# Substitutions in a minibinder against the TipAS antibiotic-recognition domain

The site on the Aerococcus TipAS antibiotic-recognition domain posed a mixed chemical problem: a binder had to cover aromatic and aliphatic side chains while accommodating the acidic and basic groups among them. All structures and effects described here were predicted, and none came from a binding measurement.

Target sequence: MKKSDRKQKKALAIKRKRDKQEVKHKWGSEKLHETEMNWQSYDPKEKQDMVAESKAVFKALAQLKNEETDSQKLQEAMQRWHRFIGLSYEPSLEILRGLSYVYRDDERFRKNLSQFDPDLPDFLFGAINNYVDSLEEIWLQEQVNTLEEKH

Starting binder sequence: RERLRELKEEFREILKERFTNFKNELRGEDDSEDVDELFSPDFLDQDEFFDEDEPDPSFFRRLFLKFRALSKRYAQYKRGRIAEIFYPIFFLLN

Co-folded model of the target and the binder:
């Protein structure tokens, strides 16, 4: 009796840990499923266009790696990248900033991006952060303006 | 003075709501990073706004810099989750 009670308590604890792991995987699985459903909904021409747009976006950014941070050409390329990332839904600016760290630090992303230019991952880190900083500053200024209009 | 104090409180609530929304977007209780510690209620009270008149560029600039620092810190901390969200589509396209 006492041994079987301990085994049952251990089994329940293991199940609770597995349930927590499943919740984490479910959240990631829901995002993966959404990605797969979106991909499967595109016809072959749309898929081909998306592949071409991805390559064009990163190729264009690689060609701008020596541009000034406030260059109009770079701003337009970053807007094109932003639209590309948002093909299925509009990502928050925090997601975009997070992508800058992913491009810099995740070896899978670095390896792929380096095929366009060896400097591209580190360039994108700076370019994305500058892009997001500017949009967040505009957003914050709008909050200030809105509060002043209410008073 | 009352107006500046009211603006500070309103900005604290606006920024706190934004970061709370982002934390909720990336939910993972077991990996809990305490957003409340990163973005405490005294976030703006720790700043020395001795000239508590109308907001000026110096006040706005300091507010933005604090917001940016927290945004960068949190985005870097969560980059692993963001990578797992975006890697499948990134791989399919490249």
């Amino acid at each position: 009796m006492k041994k079987s009670d301990r085994k049952q308590k251990k089994a329940l604890a293991i199940k609770r840990k597995r349930d927590k792991q499943e919740v984490k995987h479910k959240w990631g699985s829901e995002k993966l499923h959404e990605t797969e459903m979106n991909w499967q909904s595109y016809d072959p021409k749309e898929k081909q266009d998306m592949v071409a747009e991805s390559k064009a976006v990163f190729k264009a950014l690689a060609q701008l790696k020596n541009e000034e941070t406030d260059s109009q050409k770079l701003q337009e390329a970053m807007q094109r990248w932003h639209r590309f990332i948002g093909l299925s839904y509009e990502p928050s600016l925090e997601i975009l900033r997070g992508l800058s760290y992913v491009y810099r630090d995740d070896e899978r992303f670095r390896k792929n991006l380096s095929q366009f230019d060896p400097d591209l991952p580190d360039f994108l880190f700076g370019a994305i952060n500058n892009y997001v900083d500017s949009l967040e500053e505009i957003w914050l200024q709008e909050q200030v303006n809105t509060l002043e209009e209410k008073h | 003075r009352e107006r500046l104090r009211e603006l500070k409180e309103e900005f604290r609530e606006i920024l706190k709501e934004r970061f709370t929304n982002f934390k909720n977007e990336l939910r993972g209780e077991d990996d809990s990073e305490d957003v409340d510690e990163l973005f405490s209620p005294d976030f703006l009270d720790q700043d020395e706004f001795f000239d508590e008149d109308e907001p000026d560029p110096s006040f706005f600039r300091r507010l933005f810099l604090k917001f940016r620092a927290l945004s960068k810190r949190y985005a870097q901390y969560k980059r692993g989750r963001i990578a797992e969200i975006f890697y499948p589509i990134f791989f399919l396209l490249n």

The 94-residue binder engaged the target mainly through its helices 1 and 4. Each mutant was built on and compared with the reference, the best design up to that point.

## Y87->L

With the starting design as the baseline, Y87->L left predicted affinity about the same. In helix 4, leucine lay against target R108 and F109 just as tyrosine had, suggesting that this contact needed neither the ring nor its hydroxyl. The reference kept Y87.

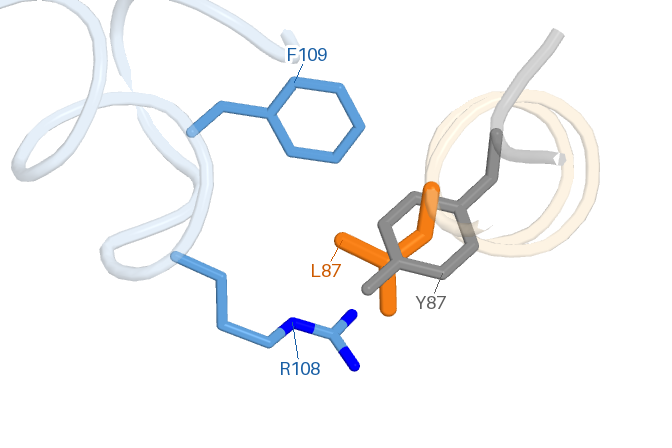
Y87->L beside target R108 and F109, with the old side chain gray, the new one orange and target residues blue. Throughout, dashed lines are the polar contacts of just the one model drawn; only those that persist from model to model count as bonds in the text.

## F11->Y, L26->K and Q76->W

Our calculations indicated that F11->Y, L26->K and Q76->W together strongly disfavored complex formation. In helix 1 of the reference, F11 rested on target Q143, V144 and L147, and L26 grazed target I95. In helix 4, Q76 lay against target Y101.

The mutant could not be placed reliably on the target, so its contacts were unknown. A hydroxyl or a charge beside nonpolar surface may have been costly, as may the bulk of tryptophan, but no single cause was isolated. All three were discarded.

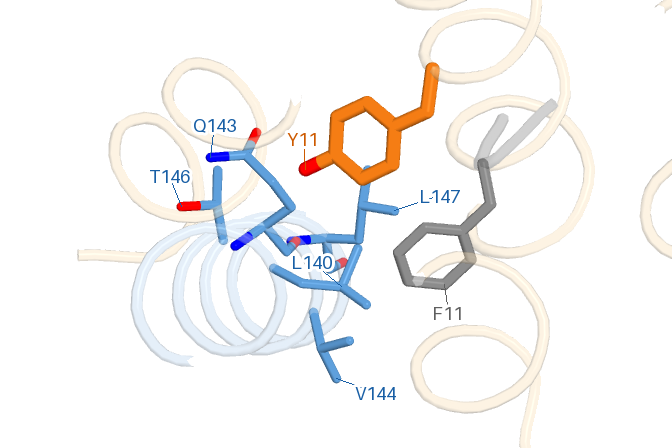
F11->Y, overlaid on the reference pose, near target L140, Q143, V144 and L147.

## R68->Y, A83->L and L93->F

For the binder carrying R68->Y, A83->L and L93->F, all in helix 4, predicted association was strongly disfavored relative to the reference. Y68 still touched target D133 but lacked arginine's salt bridge. L83 reached beyond target V102 to D106 and F109. F93 met only target S54, abandoning the hydrophobic cluster of W39, M50, V51 and F84 that had held leucine.

The pose shifted, and contacts elsewhere were lost, including that of binder L15 with target W139. The missing charge pair or crowding by the larger side chains could have contributed, and the set was dropped.

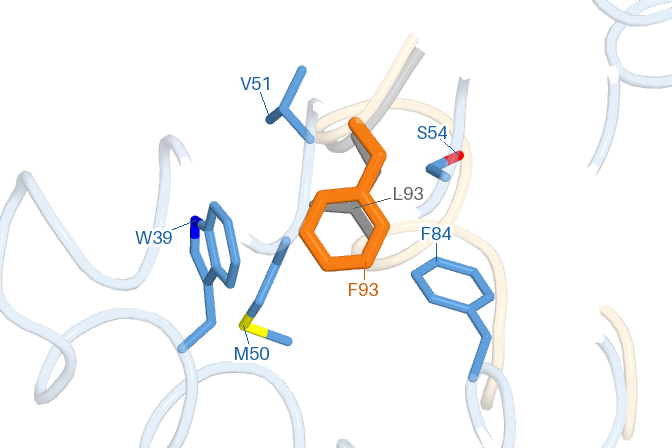
L93->F among target W39, M50, V51, S54 and F84.

## K72->R

Predicted binding held with K72->R. This helix 4 arginine added a salt bridge to target D133 but, like lysine, sat against the positively charged target R97. The new pairing may have added little because binder R68 already engaged that aspartate. K72 was retained.

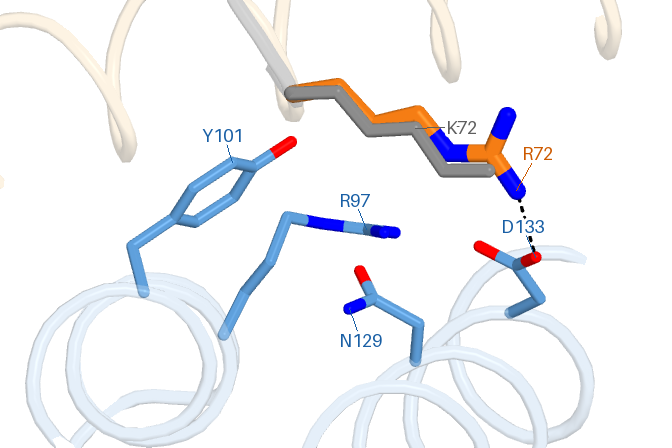
K72->R near target R97, Y101, N129 and D133.

## Q76->F

In the model, the Q76->F mutant seemed to bind more strongly than the reference. Both side chains extended from helix 4 onto target Y101, so the partner was unchanged. A phenyl ring plausibly offered the tyrosine more nonpolar surface than an amide did. This mutant became the reference.

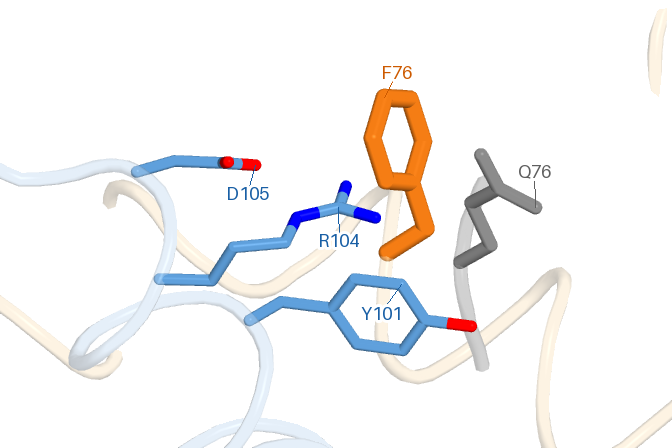
Q76->F beside target Y101, R104 and D105.

## L92->D

Against the new baseline, L92->D raised predicted affinity. Near the end of helix 4, leucine had only brushed target V51 in the reference, whereas aspartate lay against target W39, whose indole NH can donate a hydrogen bond to a carboxylate.

The pose also shifted. Binder E10 gained a salt bridge to target K150 and binder F11 exchanged target V144 for W139, while binder L63 left target L140. The benefit may therefore have come from how the whole binder was seated. D92 joined F76 in the reference.

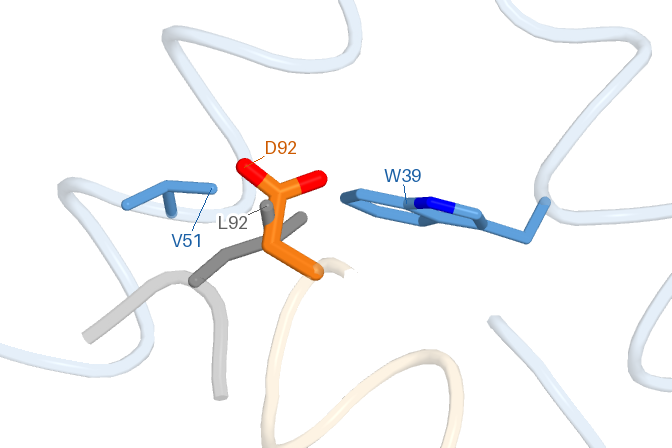
L92->D near target W39 and V51.

## N24->Q, F60->M and R79->Y

The calculations indicated that N24->Q, F60->M and R79->Y were jointly neutral toward complex formation. In helix 1, Q24 lost asparagine's contacts with target K24 and W27. In helix 4, M60 kept target V144 and L147 and added Q143. Y79 gave up the salt bridge to target D105 but spread across Y101, V102, D105 and D106. Added packing may have offset the losses, and none of the three was carried forward.

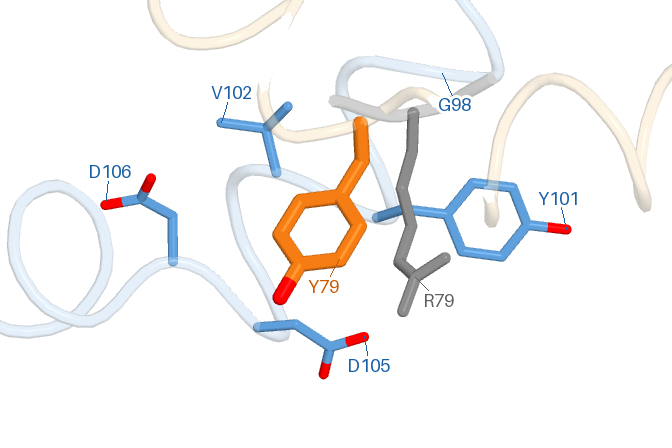
R79->Y beside target Y101, V102, D105 and D106.

## F60->M

With F60->M alone, modelled association was on par with the reference. Methionine again covered target V144 and L147, as phenylalanine had, and also reached Q143. A flexible nonpolar chain apparently served this patch as well as a ring. F60 stayed.

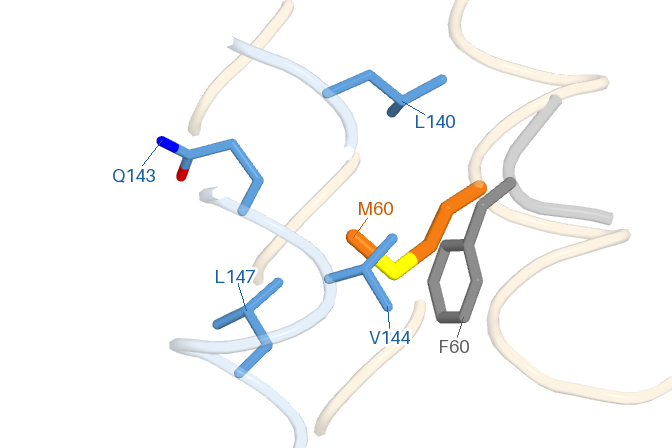
F60->M against target L140, Q143, V144 and L147.

## R79->Q

Binding was predicted to hold with R79->Q. Glutamine remained against target Y101 and replaced the salt bridge to target D105 with a hydrogen bond. A positive charge therefore appeared dispensable at this position. The reference was unchanged.

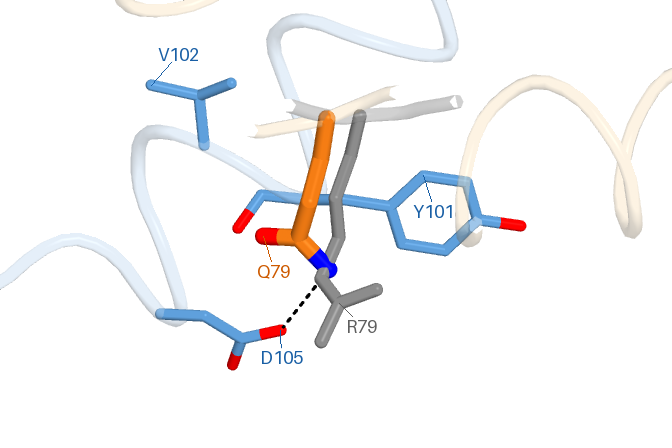
R79->Q near target Y101, V102 and D105.

## F60->L

The F60->L mutant appeared, by calculation, to bind about as strongly as the reference. Leucine maintained the contact with target V144 but no longer reached L147. The loss may have been tolerated because binder helix 1 also covered that residue. The substitution was not adopted.

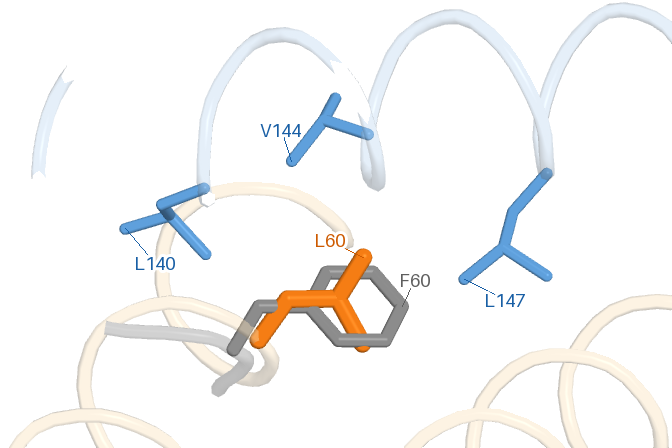
F60->L beside target L140, V144 and L147.

## R61->K, F76->Q and D92->L

Together, R61->K, F76->Q and D92->L kept predicted affinity at the level of the reference. In helix 4, K61 preserved arginine's salt bridge to target E137 and its contact with L140. Binder Q76 still met target Y101, and binder L92, like aspartate, lay on target W39.

This mutant reversed both earlier favorable substitutions without an evident penalty, which the contacts did not explain. Neither F76 nor D92 could therefore be considered essential, although both remained in the reference.

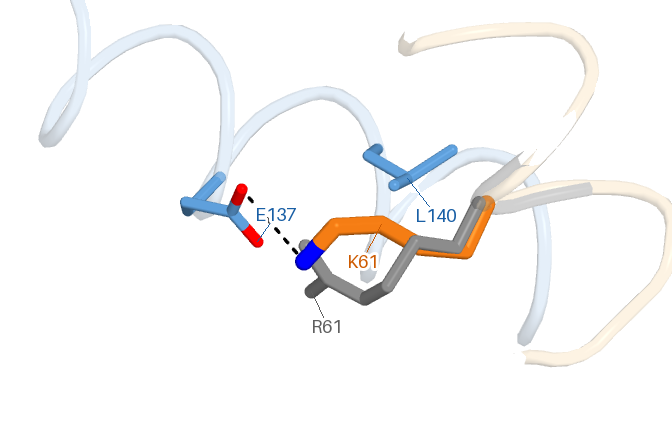
R61->K near target E137 and L140.

## R1->S, D56->L and F76->Q

Our calculations indicated that R1->S, D56->L and F76->Q together favored complex formation. Neither arginine nor serine at the binder's N terminus made a persistent target contact. In helix 4, D56 had sat near the similarly charged target E148, which leucine only grazed. Q76 stayed against target Y101.

Elsewhere, binder R3 gained a hydrogen bond to the backbone of target K150, and binder F60 and L93 picked up target Q143 and F84, respectively. Relief of repulsion between the carboxylates was a plausible explanation, but D56->L was not tested alone. The mutant became the reference, carrying S1, L56 and D92 with Q76 restored.

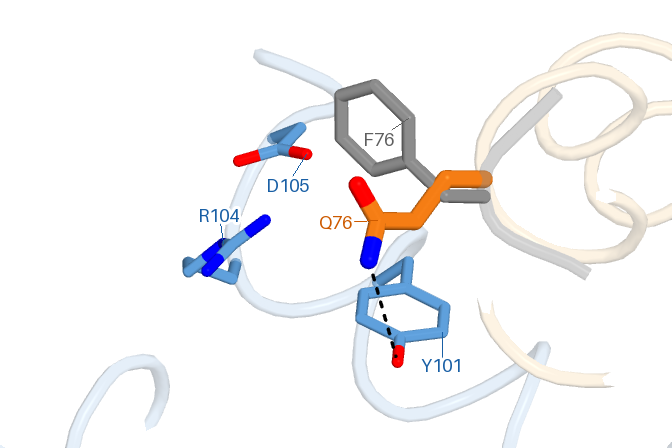
F76->Q beside target Y101, R104 and D105.

## R27->E

For the binder carrying R27->E, computed association matched the reference. The arginine, in the loop after helix 1, had lain against target K24 despite their shared positive charge. Glutamate removed that conflict but formed no lasting contact, so lost packing may have cancelled any electrostatic relief. R27 was kept.

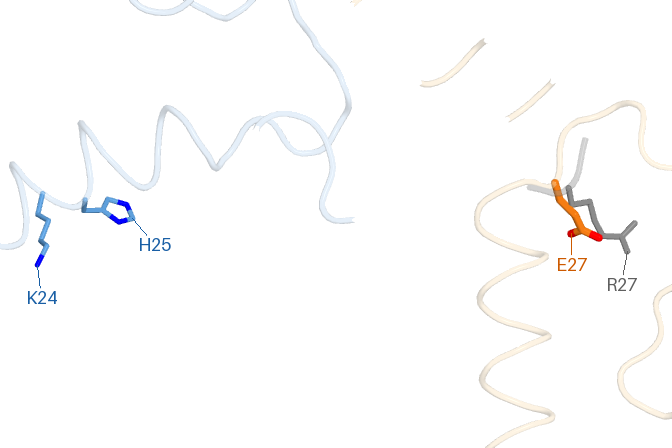
R27->E near target K24 and H25.

## E25->R

Modelled binding held with E25->R. In helix 1, glutamate had touched target K31 and hydrogen-bonded to Y89. Arginine instead lay along target Y89 and I95 and bonded to the backbone of E90. Other contacts were reshuffled, including loss of the bond from binder R3 to target K150. The exchange appeared roughly even, and E25 remained.

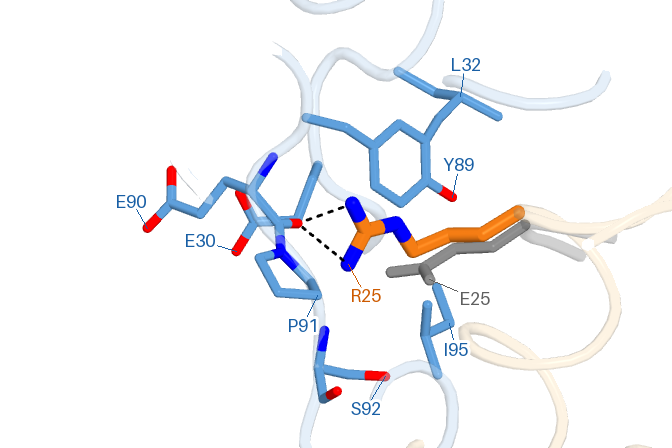
E25->R among target Y89, E90, S92 and I95.

## I89->S

The I89->S mutant was predicted to bind about as strongly as the reference. Isoleucine, late in helix 4, had rested against target W39 and S88, whereas serine hydrogen-bonded to that same S88. The polar interaction may have compensated for the lost packing. The reference kept I89.

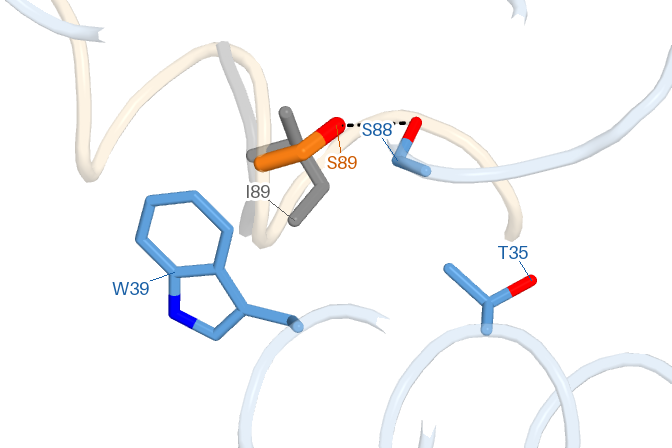
I89->S beside target T35, W39 and S88.

## E25->T, R79->K and N94->L

Relative to the reference, E25->T, R79->K and N94->L left expected affinity at baseline. T25 lost the hydrogen bond to target Y89 and only skimmed the surrounding surface. K79 preserved the contact with target Y101 and the salt bridge to D105 but approached the positively charged R104.

At the binder's C terminus, L94 traded hydrogen bonds with target S54 and N112 for packing against S54, F58 and F116. Gains and losses may have balanced, and the set was not adopted.

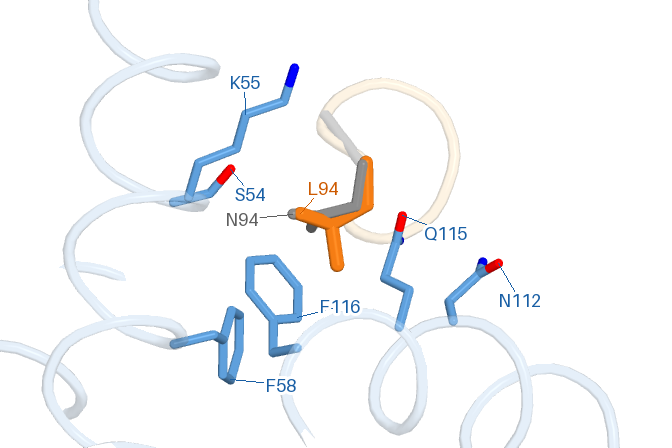
N94->L among target S54, F58, N112 and F116.

## Final design: R1->S, D56->L and L92->D

The best design overall differed from the start by R1->S, D56->L and L92->D and was predicted to bind far more strongly. Its interface was modelled with confidence and included a hydrogen bond between binder D92 and target W39.

Final binder sequence: SERLRELKEEFREILKERFTNFKNELRGEDDSEDVDELFSPDFLDQDEFFDEDEPLPSFFRRLFLKFRALSKRYAQYKRGRIAEIFYPIFFDLN

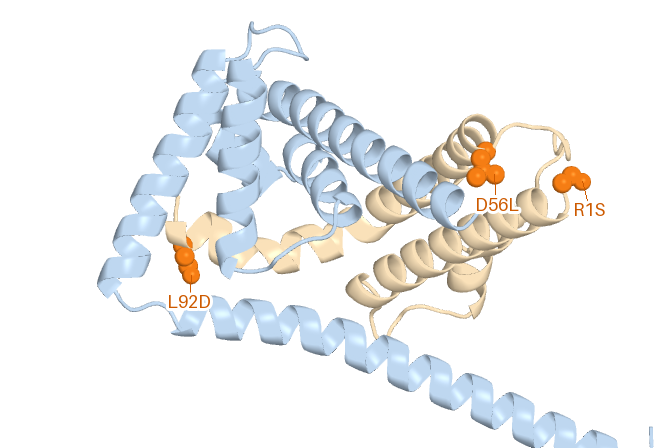
The final complex, with the target pale blue, the binder pale orange and the side chains of R1->S, D56->L and L92->D as orange spheres.

## What the predictions favored

The predictions favored an extended hydrophobic face on binder helix 4. Binder I82 and F86 covered the region around target L99, binder F90 met target F58, F109 and L113, and binder L93 sat among target W39, M50, V51 and F84. Binder L7, F11, I14 and L15 from helix 1 joined F60 and F64 along the target helix bearing W139, L140 and L147. Salt bridges flanked these surfaces, linking binder E10, R18, R61, R68 and E84 to target K150, E94, E137, D133 and R108, respectively. Most of these positions were never varied alone, so their importance was inferred from contacts.

Several binder positions were permissive. Position 60 accepted phenylalanine, methionine or leucine, position 87 tyrosine or leucine, position 79 arginine or glutamine, and position 89 isoleucine or serine. Positions 25 and 27 tolerated either charge. Predicted gains came with aspartate at 92 and, within a combined change, with an uncharged residue at 56 near target E148. Phenylalanine at 76 helped in one background, but the best design did without it.

The predictions argued against two combinations: added polarity at binder positions 11 and 26 with tryptophan at 76, and larger side chains at 83 and 93 with loss of the salt bridge at 68. The conservative choice was to keep 11 and 26 nonpolar, 68 basic, 83 small and 93 a leucine.